# Reshaping a nanobody against a STAS/SEC14 domain protein

The target was a STAS/SEC14 domain-containing protein from Labilibaculum, and the sequence used may be just one domain of it. The binding site was mostly helical, with a largely hydrophobic stretch bordered by acidic side chains. The binder was a 112-residue nanobody.

Target sequence: MNVELIGRIDFKEMSAYCEKISKDNNLPGSLRILEDATLAVFDFDIDKVDQINQIMVSRIAGNRIIIHALLRTEPISTAYGMISEMANTDPRYNAKVFSTWQIAMDWLQSR

Starting nanobody: EVQLVESGGGLVQAGGSLRLSCVASGIDVSKNVMAWYRQPPGNERDWVATIYKEFTNYADSVKGRFTVSRDNAKNTLYLQMNSLEPEDTATYYCWDMKNRIWGQGTLVTVSS

Residues are numbered sequentially along each chain, not by an antibody scheme. Every structure and every change in binding described here was computed, and none was measured.

In the starting model, the nanobody's CDR2 loop lay against target Ile46, Asp47 and the helix from Met82 to Ala87, while CDR3 covered target Pro75 and Ile76. Each variant was built from the running best and compared with it.

## 1. p.Asn57Leu

Making p.Asn57Leu in CDR2 sent predicted binding down. Binder Asn57 had rested against target Met82 and Met86 while hydrogen bonding to the Met82 backbone. The variant could not be placed reliably on the target. Leucine is similar in size but cannot hydrogen bond through its side chain, so the position may have needed a polar group.

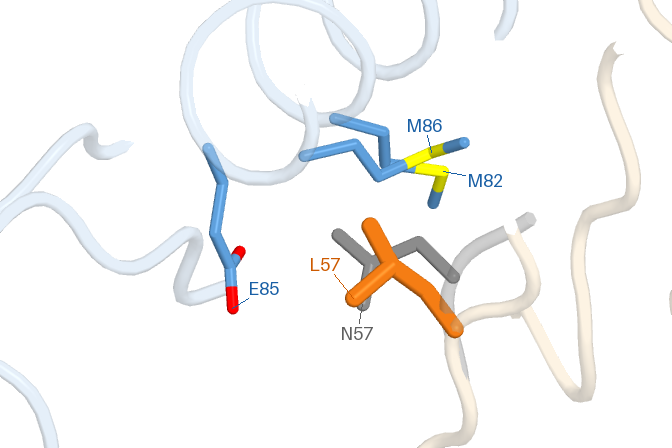
The p.Asn57Leu substitution beside target Met82, Glu85 and Met86, with the old side chain in gray, the new one in orange and target residues in blue. Dashes in these pictures mark polar contacts in a single prediction; a bond that most other predictions lack is treated as absent in the text.

## 2. p.Tyr52Leu

The CDR2 substitution p.Tyr52Leu made the nanobody a worse binder in the prediction. Binder Tyr52 had done two jobs, lying against target Ile46 and Ile83 and hydrogen bonding to target Asp47. Leucine kept the hydrophobic character but gave up the ring and hydroxyl, which may explain why no convincing complex emerged.

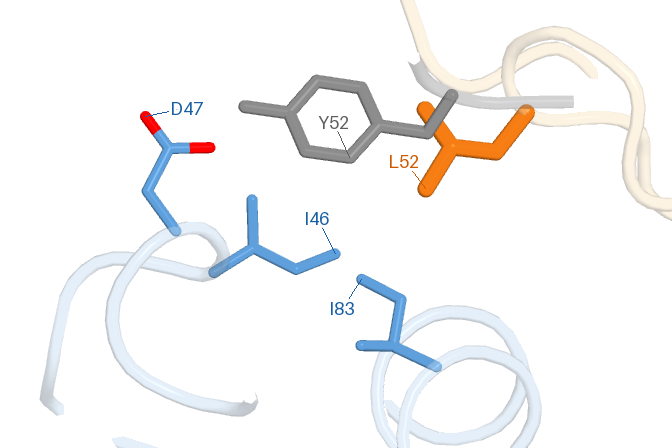
A close-up of p.Tyr52Leu with target Ile46, Asp47 and Ile83.

## 3. p.Arg100Lys

The binder bearing p.Arg100Lys in CDR3 was predicted to engage the target less tightly than the running best. Binder Arg100 had leaned on target Ile76, and with lysine the binding mode became uncertain. Keeping the positive charge was not enough, though that contact did not explain why.

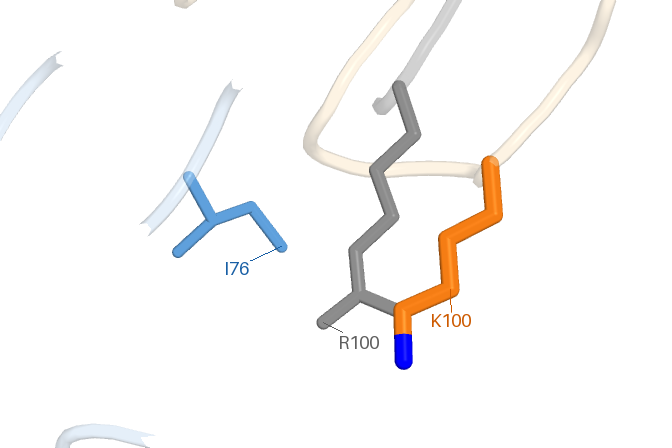
The p.Arg100Lys substitution next to target Ile76.

## 4. p.Tyr52Asn

With p.Tyr52Asn, computed affinity fell, and the model settled on no dependable arrangement. Asparagine can hydrogen bond, but it was probably too short to reach target Asp47 or cover target Ile46 and Ile83 as tyrosine had. Together with the leucine result, this suggested that neither polarity nor hydrophobicity alone sufficed.

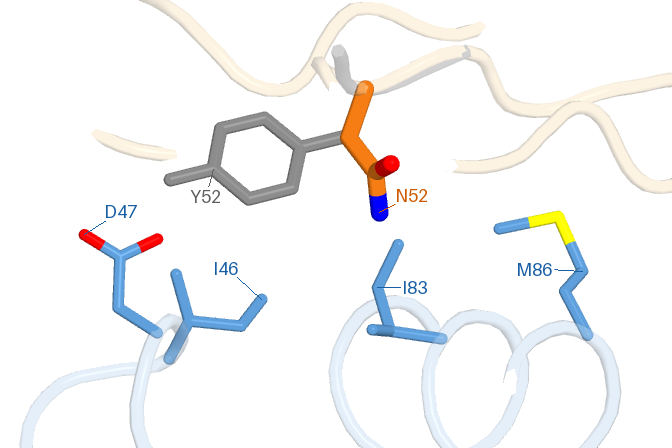
The p.Tyr52Asn variant laid onto the earlier design's pose, with target Ile46, Asp47, Ile83 and Met86.

## 5. p.Lys53His

The takeaway for p.Lys53His in CDR2 was that predicted binding deteriorated. Binder Lys53 had formed a salt bridge with target Asp47, whereas the variant's placement was unclear. Histidine is shorter and mostly uncharged at neutral pH, so it was probably a poor partner for the carboxylate.

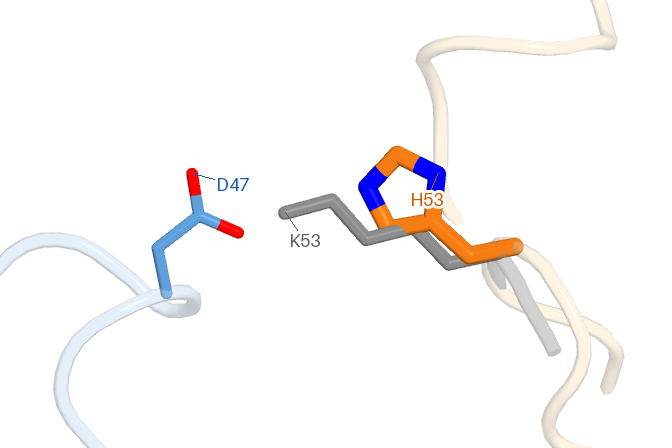
The p.Lys53His variant overlaid on the earlier design's pose, near target Asp47.

## 6. p.Arg100Gln

Taken on its own, p.Arg100Gln appeared to favor binding in the model. Glutamine kept arginine's contact with target Ile76, while binder Met97 lost touch with target Tyr80. A neutral side chain may sit comfortably beside isoleucine, but the contacts did not account for the gain. This variant became the running best.

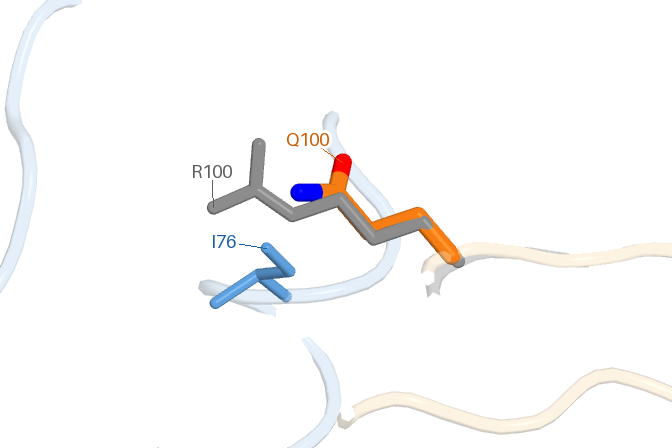
A close-up of p.Arg100Gln beside target Ile76.

## 7. p.Trp95Gln

Putting p.Trp95Gln into CDR3 drove predicted binding sharply down. In the running best, binder Trp95 had covered target Pro75, Ile76 and Ala79, a nonpolar patch well suited to a broad indole ring. Glutamine was smaller and polar, a likely reason the variant found no credible fit.

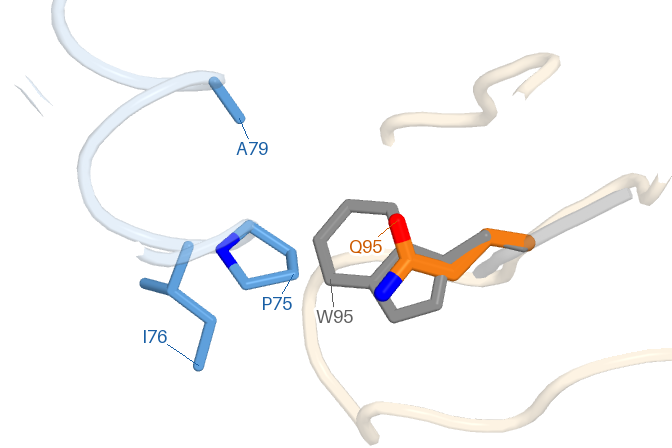
The p.Trp95Gln variant laid onto the earlier design's pose, with target Pro75, Ile76 and Ala79.

## 8. p.Asn57Lys

With p.Asn57Lys, the nanobody was expected to bind about as well as before. Binder Asn57 had hydrogen bonded to target Glu85 and the Met82 backbone. Lysine traded those bonds for a salt bridge to Glu85, while lying along Met82, Glu85 and Met86.

Elsewhere, binder Val33 moved from target Ile46 to Ile83, and binder Met97 picked up target Ala79 and Tyr80. The gains and losses seemingly balanced, and the running best kept asparagine.

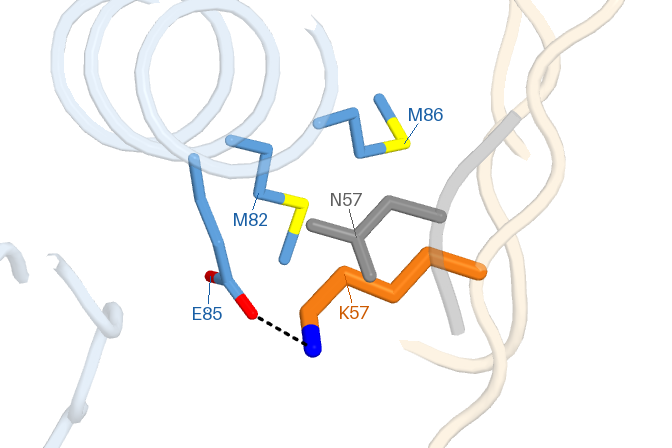
The p.Asn57Lys substitution among target Met82, Glu85 and Met86.

## 9. p.Tyr52Leu with Gln100 in place

The binder bearing p.Tyr52Leu, this time alongside Gln100, was predicted to engage the target far less tightly than the running best. Tyrosine had still been touching target Ile46 and Ile83 and bonding to Asp47, and leucine again left the complex ill defined. The change in CDR3 had apparently not eased the need for tyrosine.

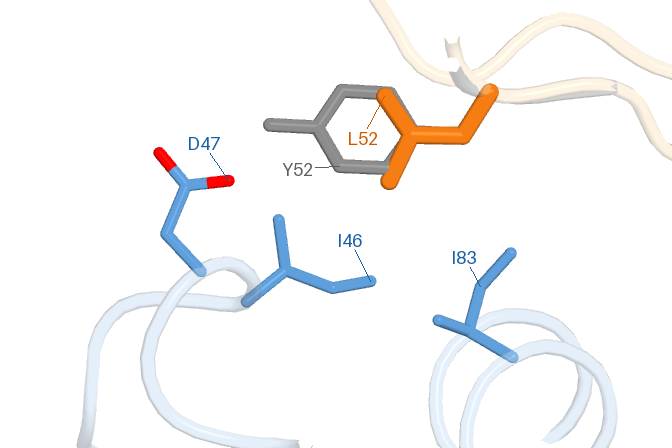
The p.Tyr52Leu variant superimposed on the earlier design's pose, with target Ile46, Asp47 and Ile83.

## 10. p.Asn57His

For p.Asn57His, computed affinity dropped, and no trustworthy docking geometry appeared. Histidine can hydrogen bond, so polarity alone was evidently not enough. Its rigid ring may have been unable to reach target Glu85 while fitting against Met82 and Met86, as both asparagine and lysine had done.

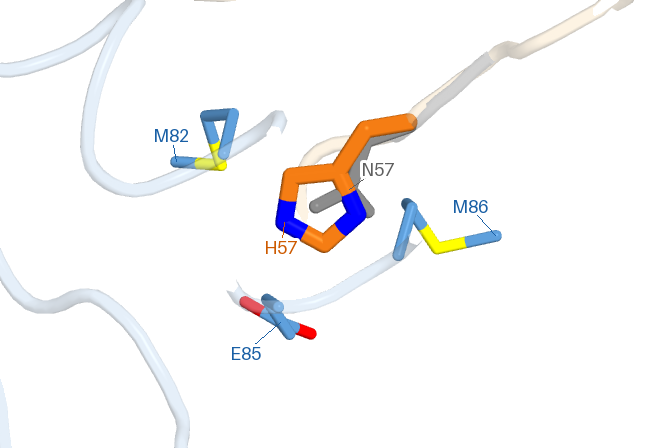
The p.Asn57His variant laid onto the earlier design's pose, near target Met82, Glu85 and Met86.

## 11. p.Thr50Tyr

The takeaway for p.Thr50Tyr in CDR2 was a large improvement in predicted binding. Binder Thr50 had only grazed target Met82 and Ile83. Tyrosine reached across target Thr78, Ala79 and Met82 and hydrogen bonded to the Pro75 backbone, probably filling space that threonine had left empty.

Binder Asp46 also gained a hydrogen bond to target Ser99, and binder Met97 regained target Tyr80. Binder Val33 left target Ile46, and binder Asn57 lost its bond to the target's Met82 backbone. The variant became the running best, carrying Tyr50 and Gln100.

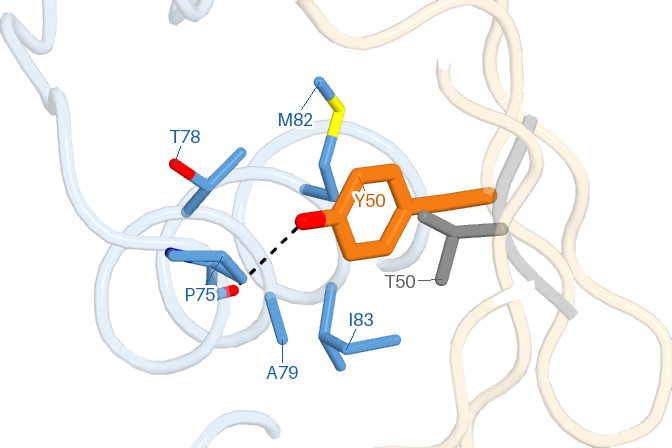
A close-up of p.Thr50Tyr with target Pro75, Thr78, Ala79, Met82 and Ile83.

## 12. p.Trp95Leu

Taken on its own, p.Trp95Leu appeared to strongly disfavor binding in the model. Binder Trp95 had lain over target Pro75 and Ile76, and with leucine the nanobody had no well-supported position. Since polar glutamine and nonpolar leucine both fared badly, the ring's size and flat shape probably mattered.

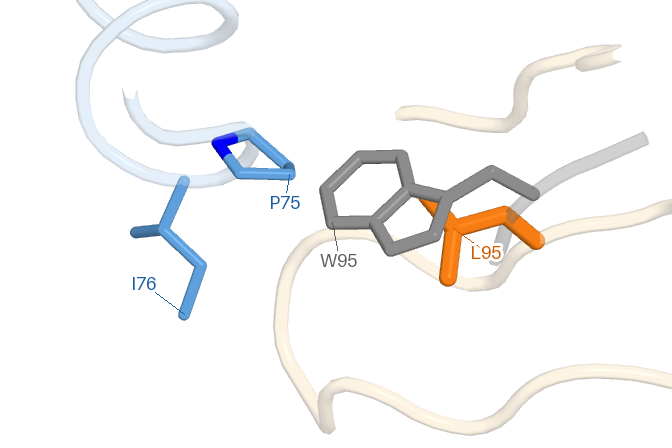
The p.Trp95Leu substitution beside target Pro75 and Ile76.

## 13. p.Asn57Lys, p.Met97Pro and p.Gln100Arg

Making p.Asn57Lys, p.Met97Pro and p.Gln100Arg together sent predicted binding up. Binder Lys57 replaced a hydrogen bond to target Glu85 with a salt bridge and stayed against Met82 and Met86. In CDR3, Pro97 touched target Ala79, where methionine had reached Ile46, Ile76 and Tyr80. The restored Arg100 kept the contact with target Ile76.

The surrounding interface shifted too. Binder Tyr52 switched its hydrogen bond from target Asp47 to Asp50, and binder Val33 met target Ile83. Binder Tyr50 gained target Met86 but lost its bond to the Pro75 backbone, and the bond from binder Asp46 to target Ser99 disappeared.

Proline may have stiffened the loop, but it was never tried alone, so the credit belonged to the combination. All three substitutions were carried forward with Tyr50.

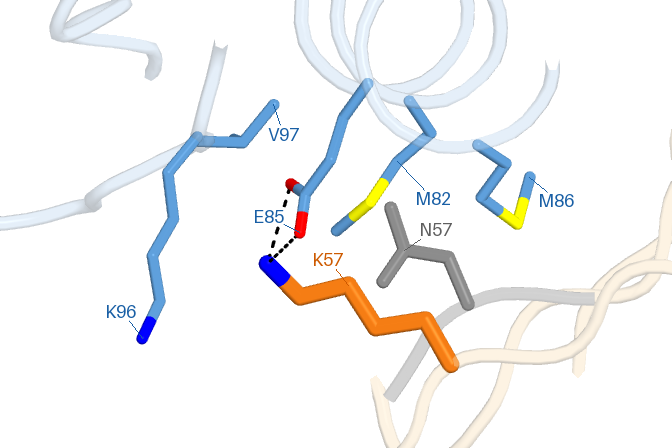
The p.Asn57Lys substitution with target Met82, Glu85, Met86, Lys96 and Val97.

## 14. p.Tyr50Arg, p.Pro97Asp and p.Arg100Glu

Combining p.Tyr50Arg, p.Pro97Asp and p.Arg100Glu made the nanobody a far worse binder in the prediction, with no clear bound state. The original side chains had contacted target Ile76, Thr78, Ala79, Met82 and Met86. Adding charges over this mostly nonpolar surface was plausibly costly, though no single substitution could be blamed.

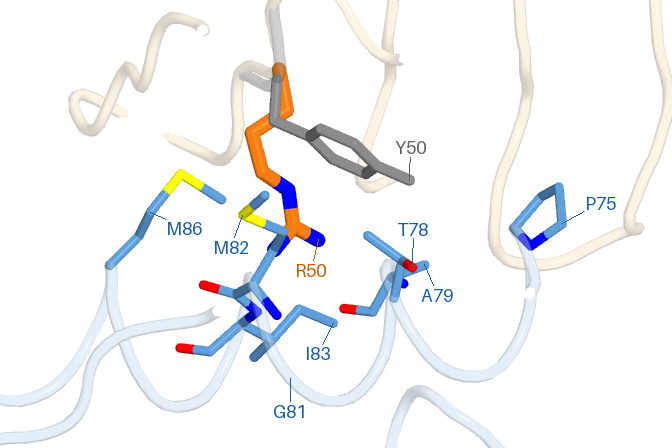
The p.Tyr50Arg substitution, with the variant laid onto the earlier design's pose, near target Thr78, Ala79, Met82 and Met86.

## 15. p.Tyr52Trp, p.Lys53Pro and p.Phe55Tyr

The binder bearing p.Tyr52Trp, p.Lys53Pro and p.Phe55Tyr was predicted to engage the target less tightly than the running best. Binder Tyr52 and Lys53 had held target Asp50 through a hydrogen bond and a salt bridge. Trp52 instead touched only target Ile83 and Met86, and Pro53 made no lasting contact. Binder Tyr55 kept target Met86 but lost Ala87.

Abandoning Asp50 was a plausible cause, although the three effects could not be separated.

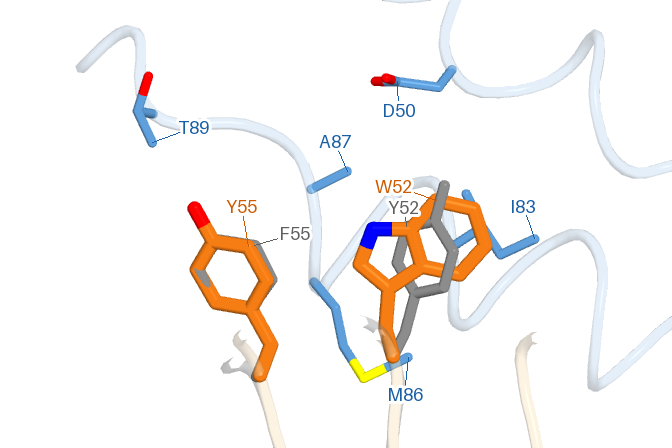
The p.Tyr52Trp and p.Phe55Tyr substitutions with target Asp50, Ile83, Met86 and Ala87.

## 16. p.Tyr50Thr, p.Lys57His and p.Pro97Met

With p.Tyr50Thr, p.Lys57His and p.Pro97Met, computed affinity fell steeply, and the complex could not be modelled with confidence. The variant gave up the ring spanning target Thr78 to Met86, the lysine paired with Glu85 and the proline against Ala79. That fitted the earlier single substitutions at binder positions 50 and 57, without showing each one's share.

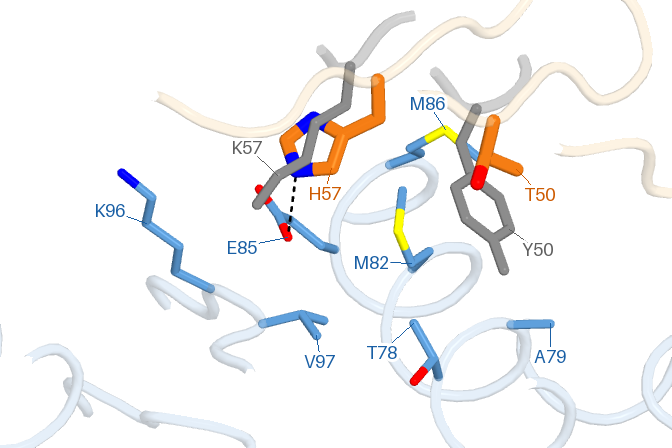
The p.Lys57His and p.Tyr50Thr substitutions beside target Thr78, Ala79, Met82, Glu85 and Met86.

## 17. p.Phe55Leu

The takeaway for p.Phe55Leu in CDR2 was that predicted binding held about steady. Binder Phe55 had touched target Met86 and Ala87, while leucine touched only Met86. Neither the aromatic ring nor the Ala87 contact therefore seemed essential here. The running best kept phenylalanine.

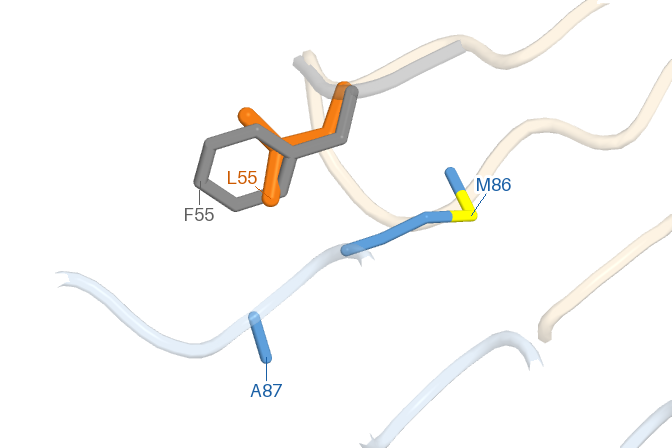
A close-up of p.Phe55Leu with target Met86 and Ala87.

## 18. p.Val33Thr, p.Tyr50Thr and p.Tyr52Thr

Taken together, p.Val33Thr, p.Tyr50Thr and p.Tyr52Thr appeared to strongly disfavor binding in the model, leaving the nanobody's orientation unresolved. Binder Val33, in CDR1, had touched target Ile83, while the two tyrosines had covered the same helix and bonded to target Asp50. Small polar threonines probably could not replace that surface, though the valine's contribution was not isolated.

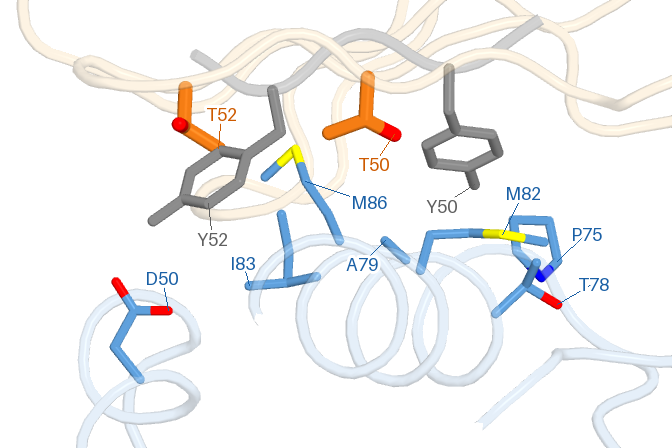
The p.Tyr50Thr and p.Tyr52Thr substitutions with target Asp50, Thr78, Ala79, Met82, Ile83 and Met86.

## The overall best design

Variant 13 was the overall best, with a confidently modelled interface and far better predicted binding than the start. It differed from the starting nanobody by p.Thr50Tyr, p.Asn57Lys and p.Met97Pro, with position 100 back at arginine.

Final nanobody: EVQLVESGGGLVQAGGSLRLSCVASGIDVSKNVMAWYRQPPGNERDWVAYIYKEFTKYADSVKGRFTVSRDNAKNTLYLQMNSLEPEDTATYYCWDPKNRIWGQGTLVTVSS

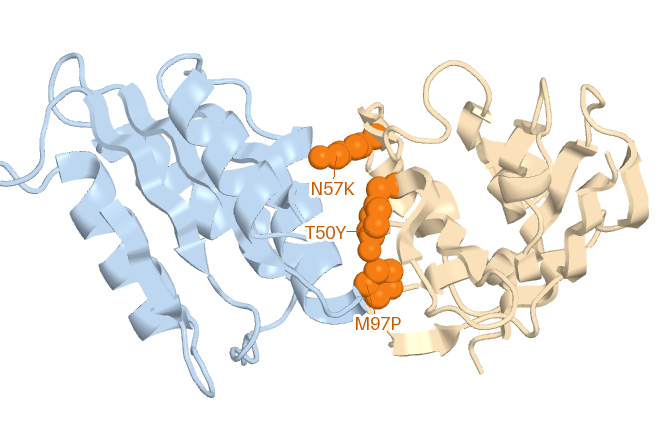
The whole final complex, with the target in pale blue, the binder in pale orange and the side chains that differ from the start as orange spheres.

## What this target wants from a binder

The predictions favored large aromatic side chains over the target's hydrophobic helix. Binder Tyr50 covered target Thr78, Ala79, Met82 and Met86, and binder Trp95 covered target Pro75 and Ile76. Binder Tyr52 combined a ring against target Ile83 with a hydrogen bond to target Asp50. Framework residues Tyr37, Trp47 and Trp102 added contacts with target Pro75 and Met82, but were never varied.

At the acidic rim, the best model placed binder Lys53 against target Asp50, Lys57 against Glu85, and the untested Lys98 against Asp45 and Asp47. Asparagine did about as well as lysine at binder position 57 when they were compared directly. Position 55 accepted phenylalanine or leucine, and Pro97 was favored as part of a combination. At position 100, glutamine beat arginine as a single change, although the best design carried arginine.

The predictions argued against shrinking binder positions 50, 52 or 95, and against histidine at 53, leucine or histidine at 57, and lysine at 100. More tentatively, they disfavored adding several charges over the hydrophobic patch or leaving target Asp50 without a polar partner.